# Reading a nanobody's interface with a single-stranded DNA-binding protein

The target, a single-stranded DNA-binding protein from Nitrospira: MTYAHVELVGRVATTPVCAAVGARRVTNLRVAIDRPIQATRPGHTPPLFLSVCIWDHALDHQLPSLTKGQTVKVTGRLDTRTSAHTGLTYTHVVTDHIELMPPEVHRRAA

The starting binder, a nanobody: QVQLVESGGGLVQAGGSLRLSCAASGYTDSVLLFGWFRQAPGKEREGVAAMRAFGGKILYADSVKGRFTISRDKGKNTVYLQMDSLKPEDTATYYCAAIAVESPYSIKIHWGQGTQVTVSS

Here is the predicted structure of the unmutated complex.
Amino acid sequence: MTYAHVELVGRVATTPVCAAVGARRVTNLRVAIDRPIQATRPGHTPPLFLSVCIWDHALDHQLPSLTKGQTVKVTGRLDTRTSAHTGLTYTHVVTDHIELMPPEVHRRAA
Amino acid sequence: QVQLVESGGGLVQAGGSLRLSCAASGYTDSVLLFGWFRQAPGKEREGVAAMRAFGGKILYADSVKGRFTISRDKGKNTVYLQMDSLKPEDTATYYCAAIAVESPYSIKIHWGQGTQVTVSS
């Protein structure tokens, strides 16, 4: 059996959408992760975007409501789906744990 | 965009069964989660079942667990709700829902028009 586990730190890119099913919740959001600048490639290097699915058991009950712009650390299973029609690949993380991170402080390069 | 059309509602006696269908069309590759919700007169809309669009995770409300089964047709974008051992308190308008990615910065919930389920004693 093979699988992928990931740890990522990124910004909440969407207003989270929650589905409440009885006493349980499923939250879906996207996370943006900055990519290193690649000097050998033309054009802009866009963020890596990932769809993140949070089942109620993965939430830290001490966390406030997640909002767009917050920095989060997510651990979970990496999953992907490729459309047979378009060939596009959709990357998805099924969350094991999520926590808020302090906002990053801008630092000057030495 | 994603469009959702429900069917299969009707009148049934207590203890009976119905199967609801939800046909999803449009750009369905962006769907992350399918769900069934219901709303009885004078009550708030409540979720009864949800499933990941891909993968195997499913949730049920405690009030329907063991009686309702959410499922999906392989290779098609049709989601079902099998409702068994129906009770009068299951009477409601049932809505199909889909949570879908609209853009890198946008996720939206889409609703069907609803189908009526009436359970008589």

The site lies mostly on the target's strands, offering Val17, Val26, Phe49, Trp55 and Tyr90 for packing, alongside charged Arg30, Asp79 and Arg81. Numbering is sequential along each chain, not by an antibody scheme.

All structures and binding effects here are computed, not measured. A script chooses the mutations, always in the binder, and each mutant is compared with the incumbent, the best design so far. Mutations carry forward only when a mutant replaces it.

## The binding loops and the target's strands

Problem: Do Tyr27 to Arg, Ile58 to Glu and Ser103 to Tyr help or harm predicted binding?

Solution: They harm it greatly. No reliable complex emerges. In the incumbent, binder Tyr27 packs against and hydrogen-bonds to target Tyr90, while the other two positions only graze the target. Losing that aromatic pairing may matter.

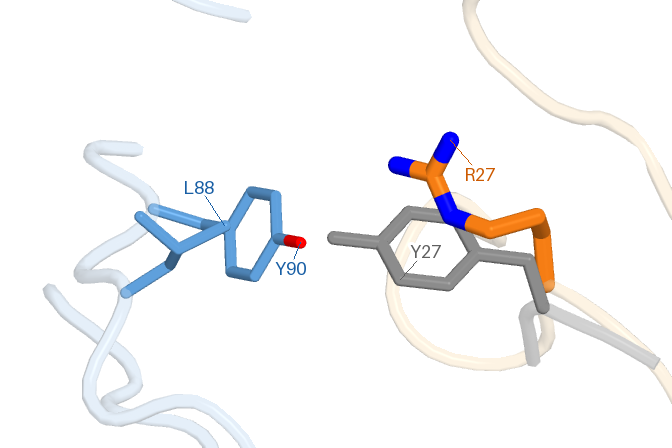
Tyr27 to Arg, overlaid on the incumbent's pose near target Leu88 and Tyr90, with the old side chain gray, the new orange and target residues blue. In every panel, a dashed line is a polar contact in that particular model; the discussion ignores those that don't recur across predictions.

Problem: Would Thr28 to Arg, Leu33 to Val and Ile58 to Val strengthen the modelled grip?

Solution: No, it stays roughly where it was. Arg28 gains a hydrogen bond to target His85, but the shorter Val33 keeps only target Trp55, losing Val26. Binder Arg52 also loses its salt bridge to target Asp79. Gains and losses may cancel.

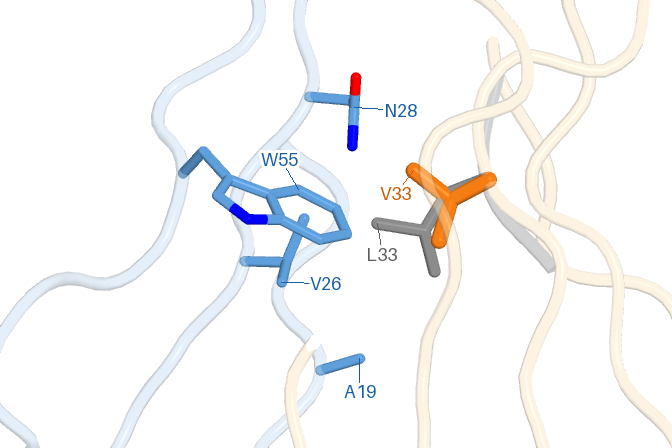
Leu33 to Val, with target Val26, Asn28 and Trp55.

Problem: If we introduce Asp29 to Glu and Phe54 to Gln, does predicted binding go down?

Solution: Yes, steeply, leaving no trustworthy pose. Binder Asp29 had paired with target Arg81 and hydrogen-bonded to Ser83, while binder Phe54 lay against target Asp79, Arg81 and His92. Glutamate keeps the charge, but glutamine gives up a flat ring, arguably the greater disruption.

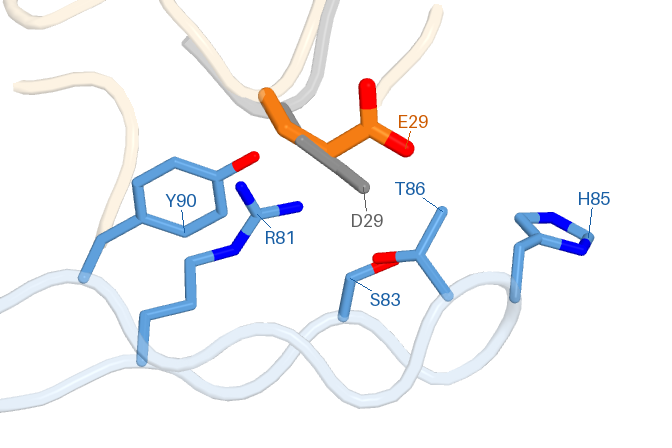
Asp29 to Glu, overlaid on the incumbent's pose near target Arg81, Ser83 and Tyr90.

## CDR2 and its neighbours around target Trp55 and Arg81

Problem: What is the net predicted effect of Arg52 to Asp with Lys57 to Glu?

Solution: A net gain, making this the incumbent. Both new residues still lie against target Trp55, and Glu57 keeps the hydrogen bond to target His57. Surprisingly, Asp52 trades a salt bridge with target Asp79 for a nearby like charge. Better seating may compensate: binder Asp29 now hydrogen-bonds to target Tyr90, binder Val31 makes a backbone bond with target Arg81, and binder Phe54 reaches target Thr80.

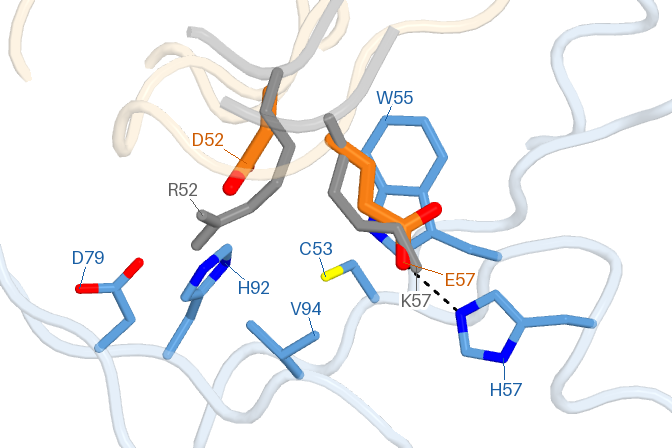
Arg52 to Asp and Lys57 to Glu, with target Trp55, His57 and Asp79.

Problem: Would Phe54 to Glu and Glu57 to Tyr change how the binder is expected to bind?

Solution: Yes, it binds more weakly in the model. Phe54 spans target Asp79 to Arg81 and Tyr90 to His92, whereas Glu54 retains only Arg81. Tyr57 adds packing with target Val94 but loses the bond to target His57. The ring's broad footprint seems hard to replace.

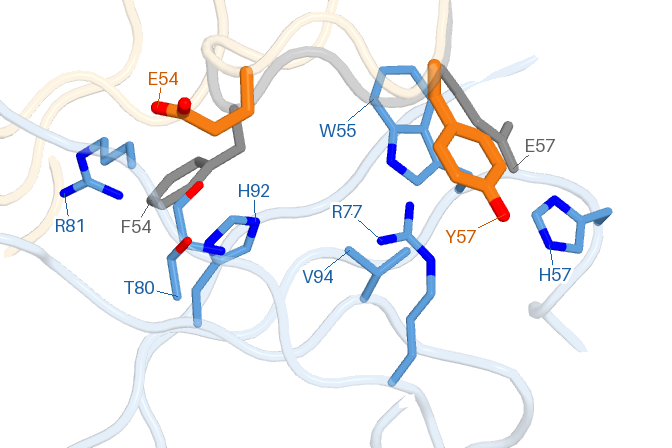
Phe54 to Glu and Glu57 to Tyr, with target Trp55, His57, Arg81 and His92.

Problem: Do Ser30 to Val and Tyr105 to Gly help or harm computed binding?

Solution: They harm it. Val30 gains packing against target Tyr90, but binder Asp29 loses its hold there. In CDR3, Tyr105 had covered target Ala13 and Phe49, which glycine, lacking a side chain, merely brushes. Either loss could contribute.

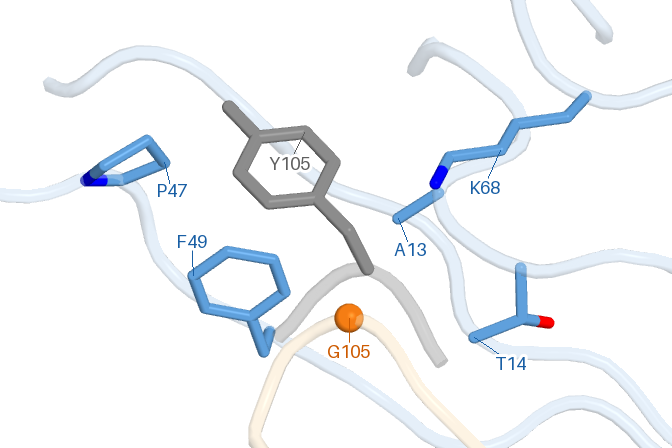
Tyr105 to Gly, with target Ala13, Thr14 and Phe49.

Problem: Would Leu33 to Glu and Phe54 to Leu tighten the predicted grip?

Solution: No, they weaken it severely, and no dependable pose is found. Binder Leu33 had rested on target Val26 and Trp55, a greasy patch where burying a charge is probably costly. The ring at binder position 54 disappears too, so blame cannot be assigned.

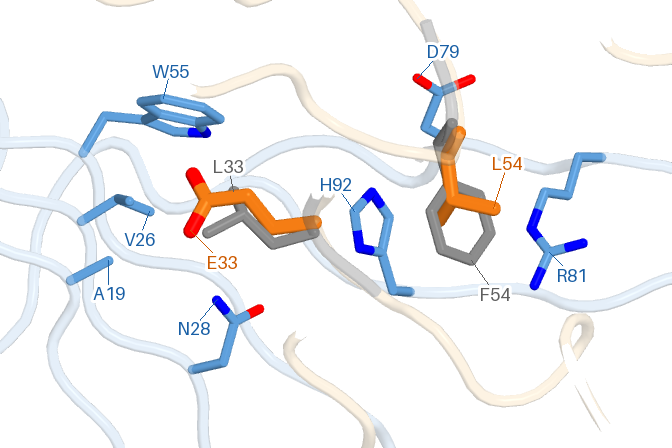
Phe54 to Leu and Leu33 to Glu, overlaid on the incumbent's pose near target Val26, Trp55 and Arg81.

Problem: With Leu32 to His, Phe54 to Met and Glu57 to Gly, does modelled binding go down?

Solution: Yes, sharply. His32 hydrogen-bonds to target Ser51 but leaves Asn28. Met54 misses target Thr80, Tyr90 and Thr91, and Gly57 scarcely meets target Trp55 and loses the bond to His57. The new polar contact apparently cannot repay so much lost packing.

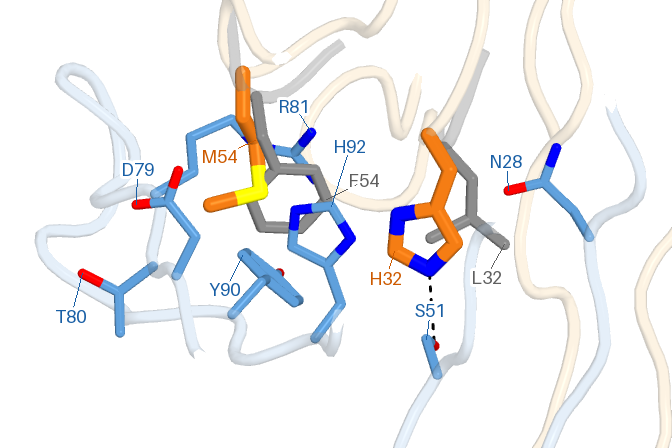
Phe54 to Met and Leu32 to His, with target Asn28, Ser51, Arg81 and Tyr90.

Problem: What is the net effect on predicted binding of Ala50 to Phe with Phe54 to Leu?

Solution: A net loss. Phe50 gains packing on target Ala19, Ala20, Val21 and Trp55, but Leu54 holds only target Arg81 and His92, and binder Glu57 loses its bond to target His57. Bulk added elsewhere does not seem to replace the ring.

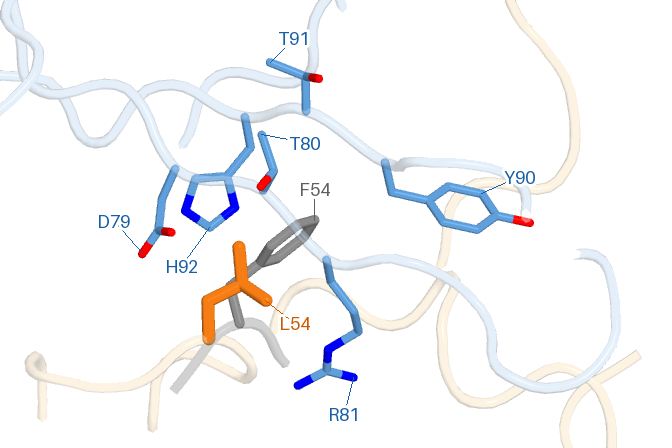
Phe54 to Leu, with target Asp79 to Arg81 and Tyr90 to His92.

## CDR1, CDR2 and CDR3 across the sheet

Problem: Would Leu32 to Pro and Leu33 to His make any difference to expected binding?

Solution: Yes, it becomes far weaker. Pro32 gives up packing on target Asn28 and Ser51. His33 bonds to target Asn28 and meets Cys53 and Trp55, but leaves Val26. Binder Asp29 loses bonds to target Arg81 and Tyr90, suggesting that proline's rigid backbone distorts CDR1.

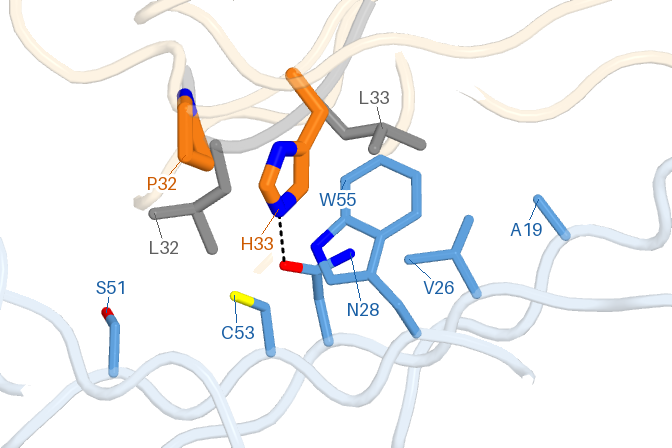
Leu33 to His and Leu32 to Pro, with target Val26, Asn28, Ser51 and Trp55.

Problem: Do Phe54 to Leu, Pro104 to Phe and Tyr105 to Phe help or harm predicted binding?

Solution: They harm it. CDR3 changes little: both new rings meet target Phe49 and the backbone bond to target Arg30 survives, though contact with Ala13 goes. Leu54 falls short of target Thr80, Tyr90 and Thr91, making it the likelier cause.

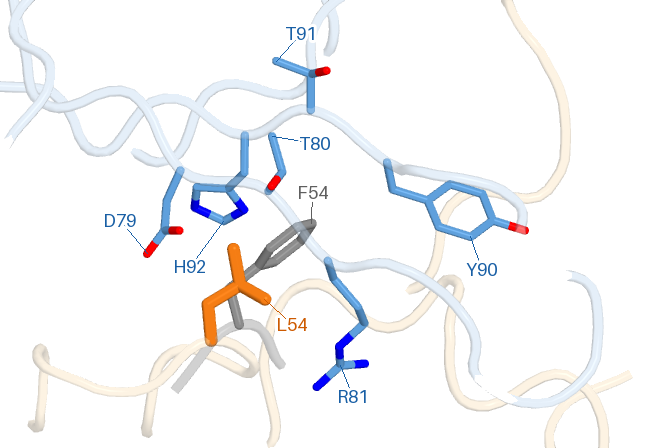
Phe54 to Leu, with target Thr80, Arg81, Tyr90 and His92.

Problem: Would Asp29 to Glu, Leu33 to Asn and Ile58 to Val strengthen the computed grip?

Solution: No, it stays about level. Glu29 loses hydrogen bonds to target Ser83, Thr86 and Tyr90, but keeps its Tyr90 packing and backbone bond with Arg81. Asn33 swaps target Val26 for a bond to Asn28, and Val58 makes no lasting contact. New backbone bonds elsewhere may compensate. This tolerance of Glu29 points to Gln54 in their earlier pairing, although the background differs.

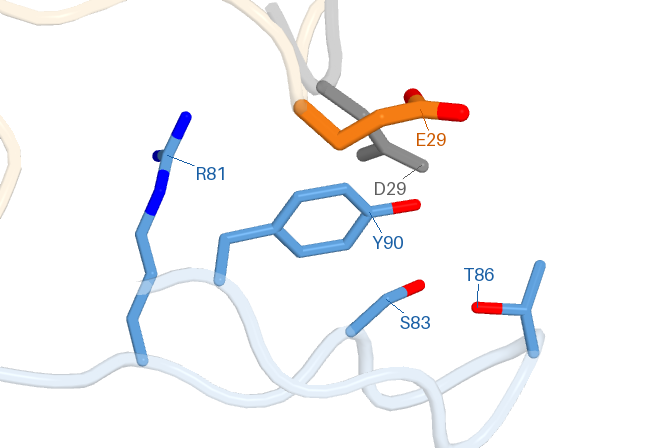
Asp29 to Glu, with target Arg81, Ser83, Thr86 and Tyr90.

Problem: If we introduce Ile99 to Thr, Tyr105 to Val and Ile109 to Lys, does predicted binding go down?

Solution: Yes, drastically, with no credible pose. Binder Ile99 had packed against target Val17 and Asn28, Tyr105 had covered target Ala13 and Phe49, and Ile109 had skimmed target Val17. Losing the ring or bringing a charge near Val17 might unseat CDR3.

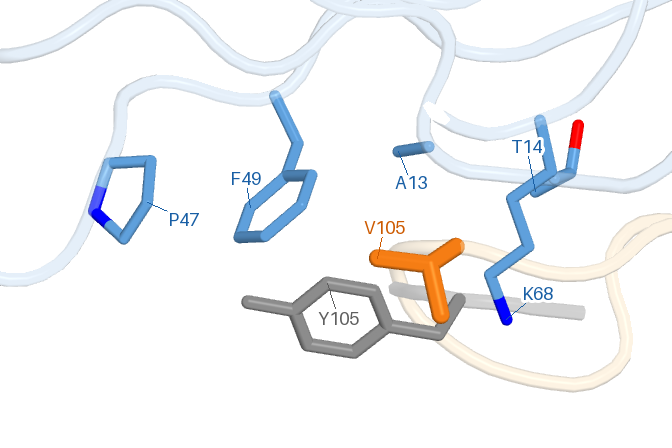
Tyr105 to Val, overlaid on the incumbent's pose near target Ala13 and Phe49.

Problem: What is the net modelled effect of Leu33 to Met with Phe54 to Leu?

Solution: A large net loss. Met33 preserves packing with target Val26 and Trp55, while Leu54 again misses target Thr80, Tyr90 and Thr91. Binder Glu57 even gains a salt bridge to target Arg77. The contacts suggest Leu54 but do not explain the size of the drop.

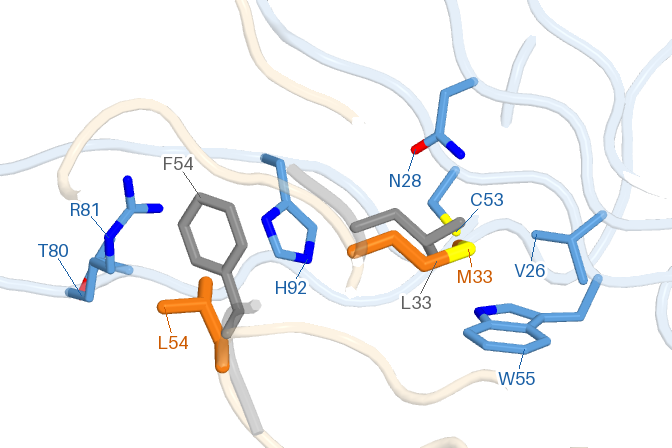
Phe54 to Leu and Leu33 to Met, with target Val26, Trp55, Arg81 and His92.

Problem: Would Asp52 to Glu and Phe54 to Tyr alter predicted binding?

Solution: Yes, it weakens. Glu52 gains a hydrogen bond to target Trp55, but Tyr54 packs against target Arg81 alone, and binder Val31 loses its backbone bond there. The added hydroxyl may not fit, so being aromatic is perhaps not enough.

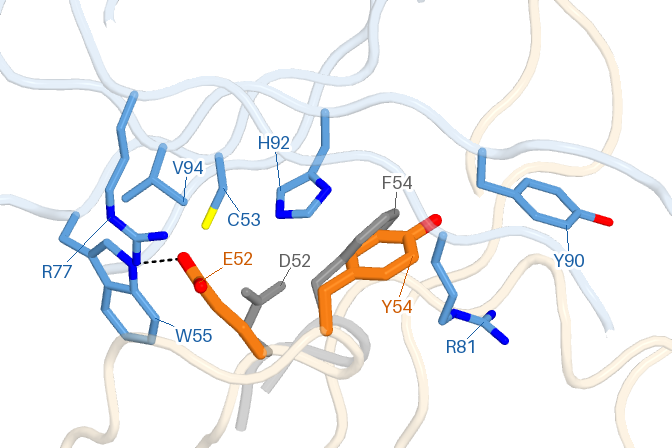
Phe54 to Tyr and Asp52 to Glu, with target Trp55, Arg81 and Tyr90.

Problem: Do Asp29 to Tyr and Ala53 to Leu help or harm expected binding?

Solution: They harm it badly. Tyr29 stays against target Tyr90 but loses bonds to Arg81, Ser83 and Thr86, while Leu53 presses on target Arg81. Binder Leu32 and Leu33 leave target Ser51 and Trp55 respectively, as though the added bulk displaces CDR1.

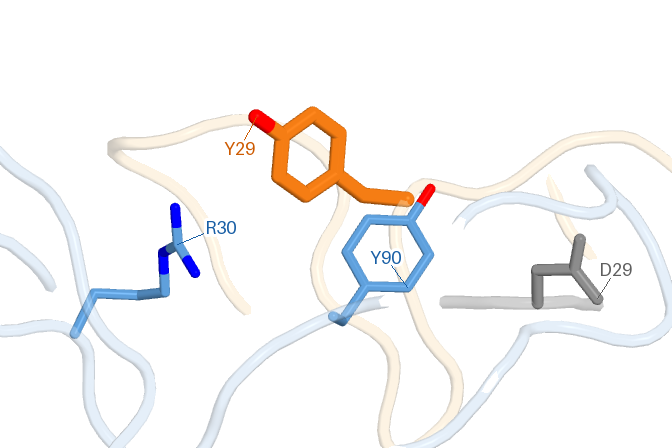
Asp29 to Tyr, with the old binder overlaid on the new pose near target Arg30 and Tyr90.

Problem: Would Asp52 to Tyr and Tyr105 to Ser strengthen the predicted grip?

Solution: No, they weaken it greatly. Tyr52 adds packing on target Cys53 and Val94, but binder Phe54 slips off target Thr80 and Thr91, and Ser105 abandons target Phe49. Both aromatic footholds suffer, which probably outweighs the gain.

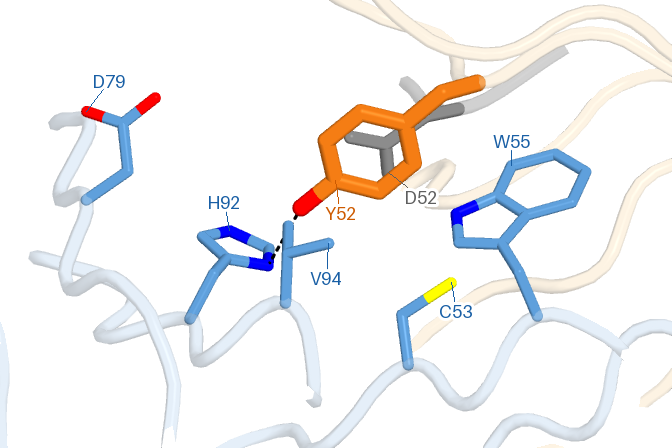
Asp52 to Tyr, with target Cys53, Trp55 and Val94.

Problem: With Glu57 to Arg, Ile99 to Thr and Ile107 to Leu, does computed binding go down?

Solution: No, it goes up, and this mutant becomes the incumbent. Arg57 keeps target Trp55 and adds Val94, though it loses the His57 bond and nears like-charged Arg77. Thr99 keeps target Val17 but not Asn28. Leu107 retains isoleucine's partners, target Thr14, Val17 and Asn28 to Arg30. Subtly better packing is plausible, but the contacts do not settle why.

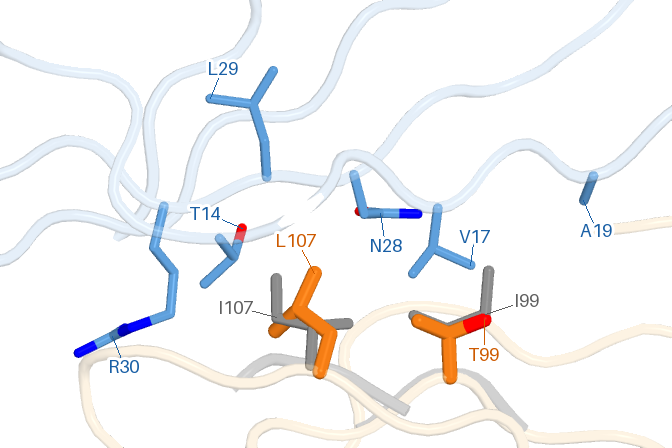
Ile107 to Leu and Ile99 to Thr, with target Thr14, Val17, Asn28 and Arg30.

Problem: What is the net predicted effect of Leu32 to Met, Leu59 to Phe and Thr99 to Asn?

Solution: A heavy net loss. Met32 adds target His92 and Asn99 bonds to target Asn28, but Phe59 loses leucine's packing with target Val26 and His57. Binder Asp29 also loses bonds to target Thr86 and Tyr90. The rigid ring may sit poorly where leucine fits.

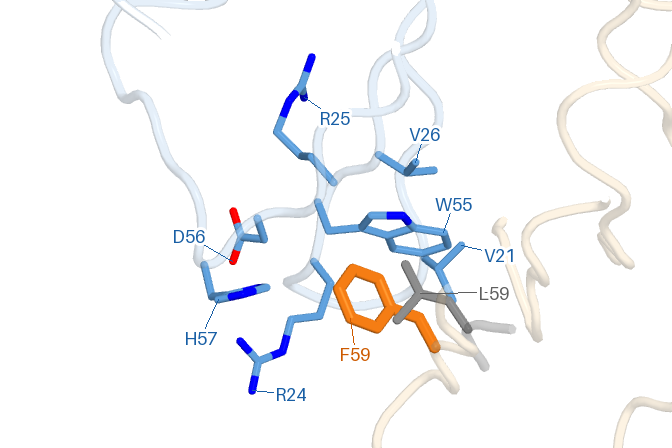
Leu59 to Phe, with target Val21, Val26, Trp55 and His57.

## What the target favors

The best design overall carries Arg52 to Asp, Lys57 to Arg, Ile99 to Thr and Ile107 to Leu. Its interface is confidently modelled, and it is predicted to bind far better than the start.

Its sequence: QVQLVESGGGLVQAGGSLRLSCAASGYTDSVLLFGWFRQAPGKEREGVAAMDAFGGRILYADSVKGRFTISRDKGKNTVYLQMDSLKPEDTATYYCAATAVESPYSLKIHWGQGTQVTVSS

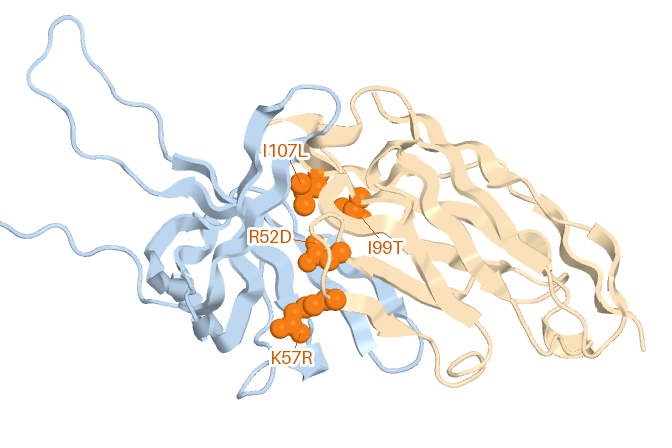
The final complex, with the target pale blue, the binder pale orange and side chains that differ from the start as orange spheres.

Because mutations always come in groups, each preference is an inference. The predictions favor two aromatic footholds: binder Phe54 against target Arg81, Tyr90 and His92, and binder Tyr105 against target Ala13 and Phe49. Every mutant replacing either fares worse.

They also favor aliphatic packing, with binder Leu32 on target Asn28 and Ser51, Leu33 and Leu59 on target Val26 and Trp55, and Leu107 beside target Val17. Binder position 33 can accept small uncharged alternatives. An acidic residue suits binder position 29, where Asp bonds to target Ser83, Thr86 and Tyr90. Beside target Trp55, compact Asp at binder position 52 and a long side chain of either charge at 57 do well, suggesting that fit matters more than charge pairing.

The predictions argue against proline at binder position 32, charge at 33, bulky rings at 29, 52 or 59, and trading broad packing for an isolated hydrogen bond.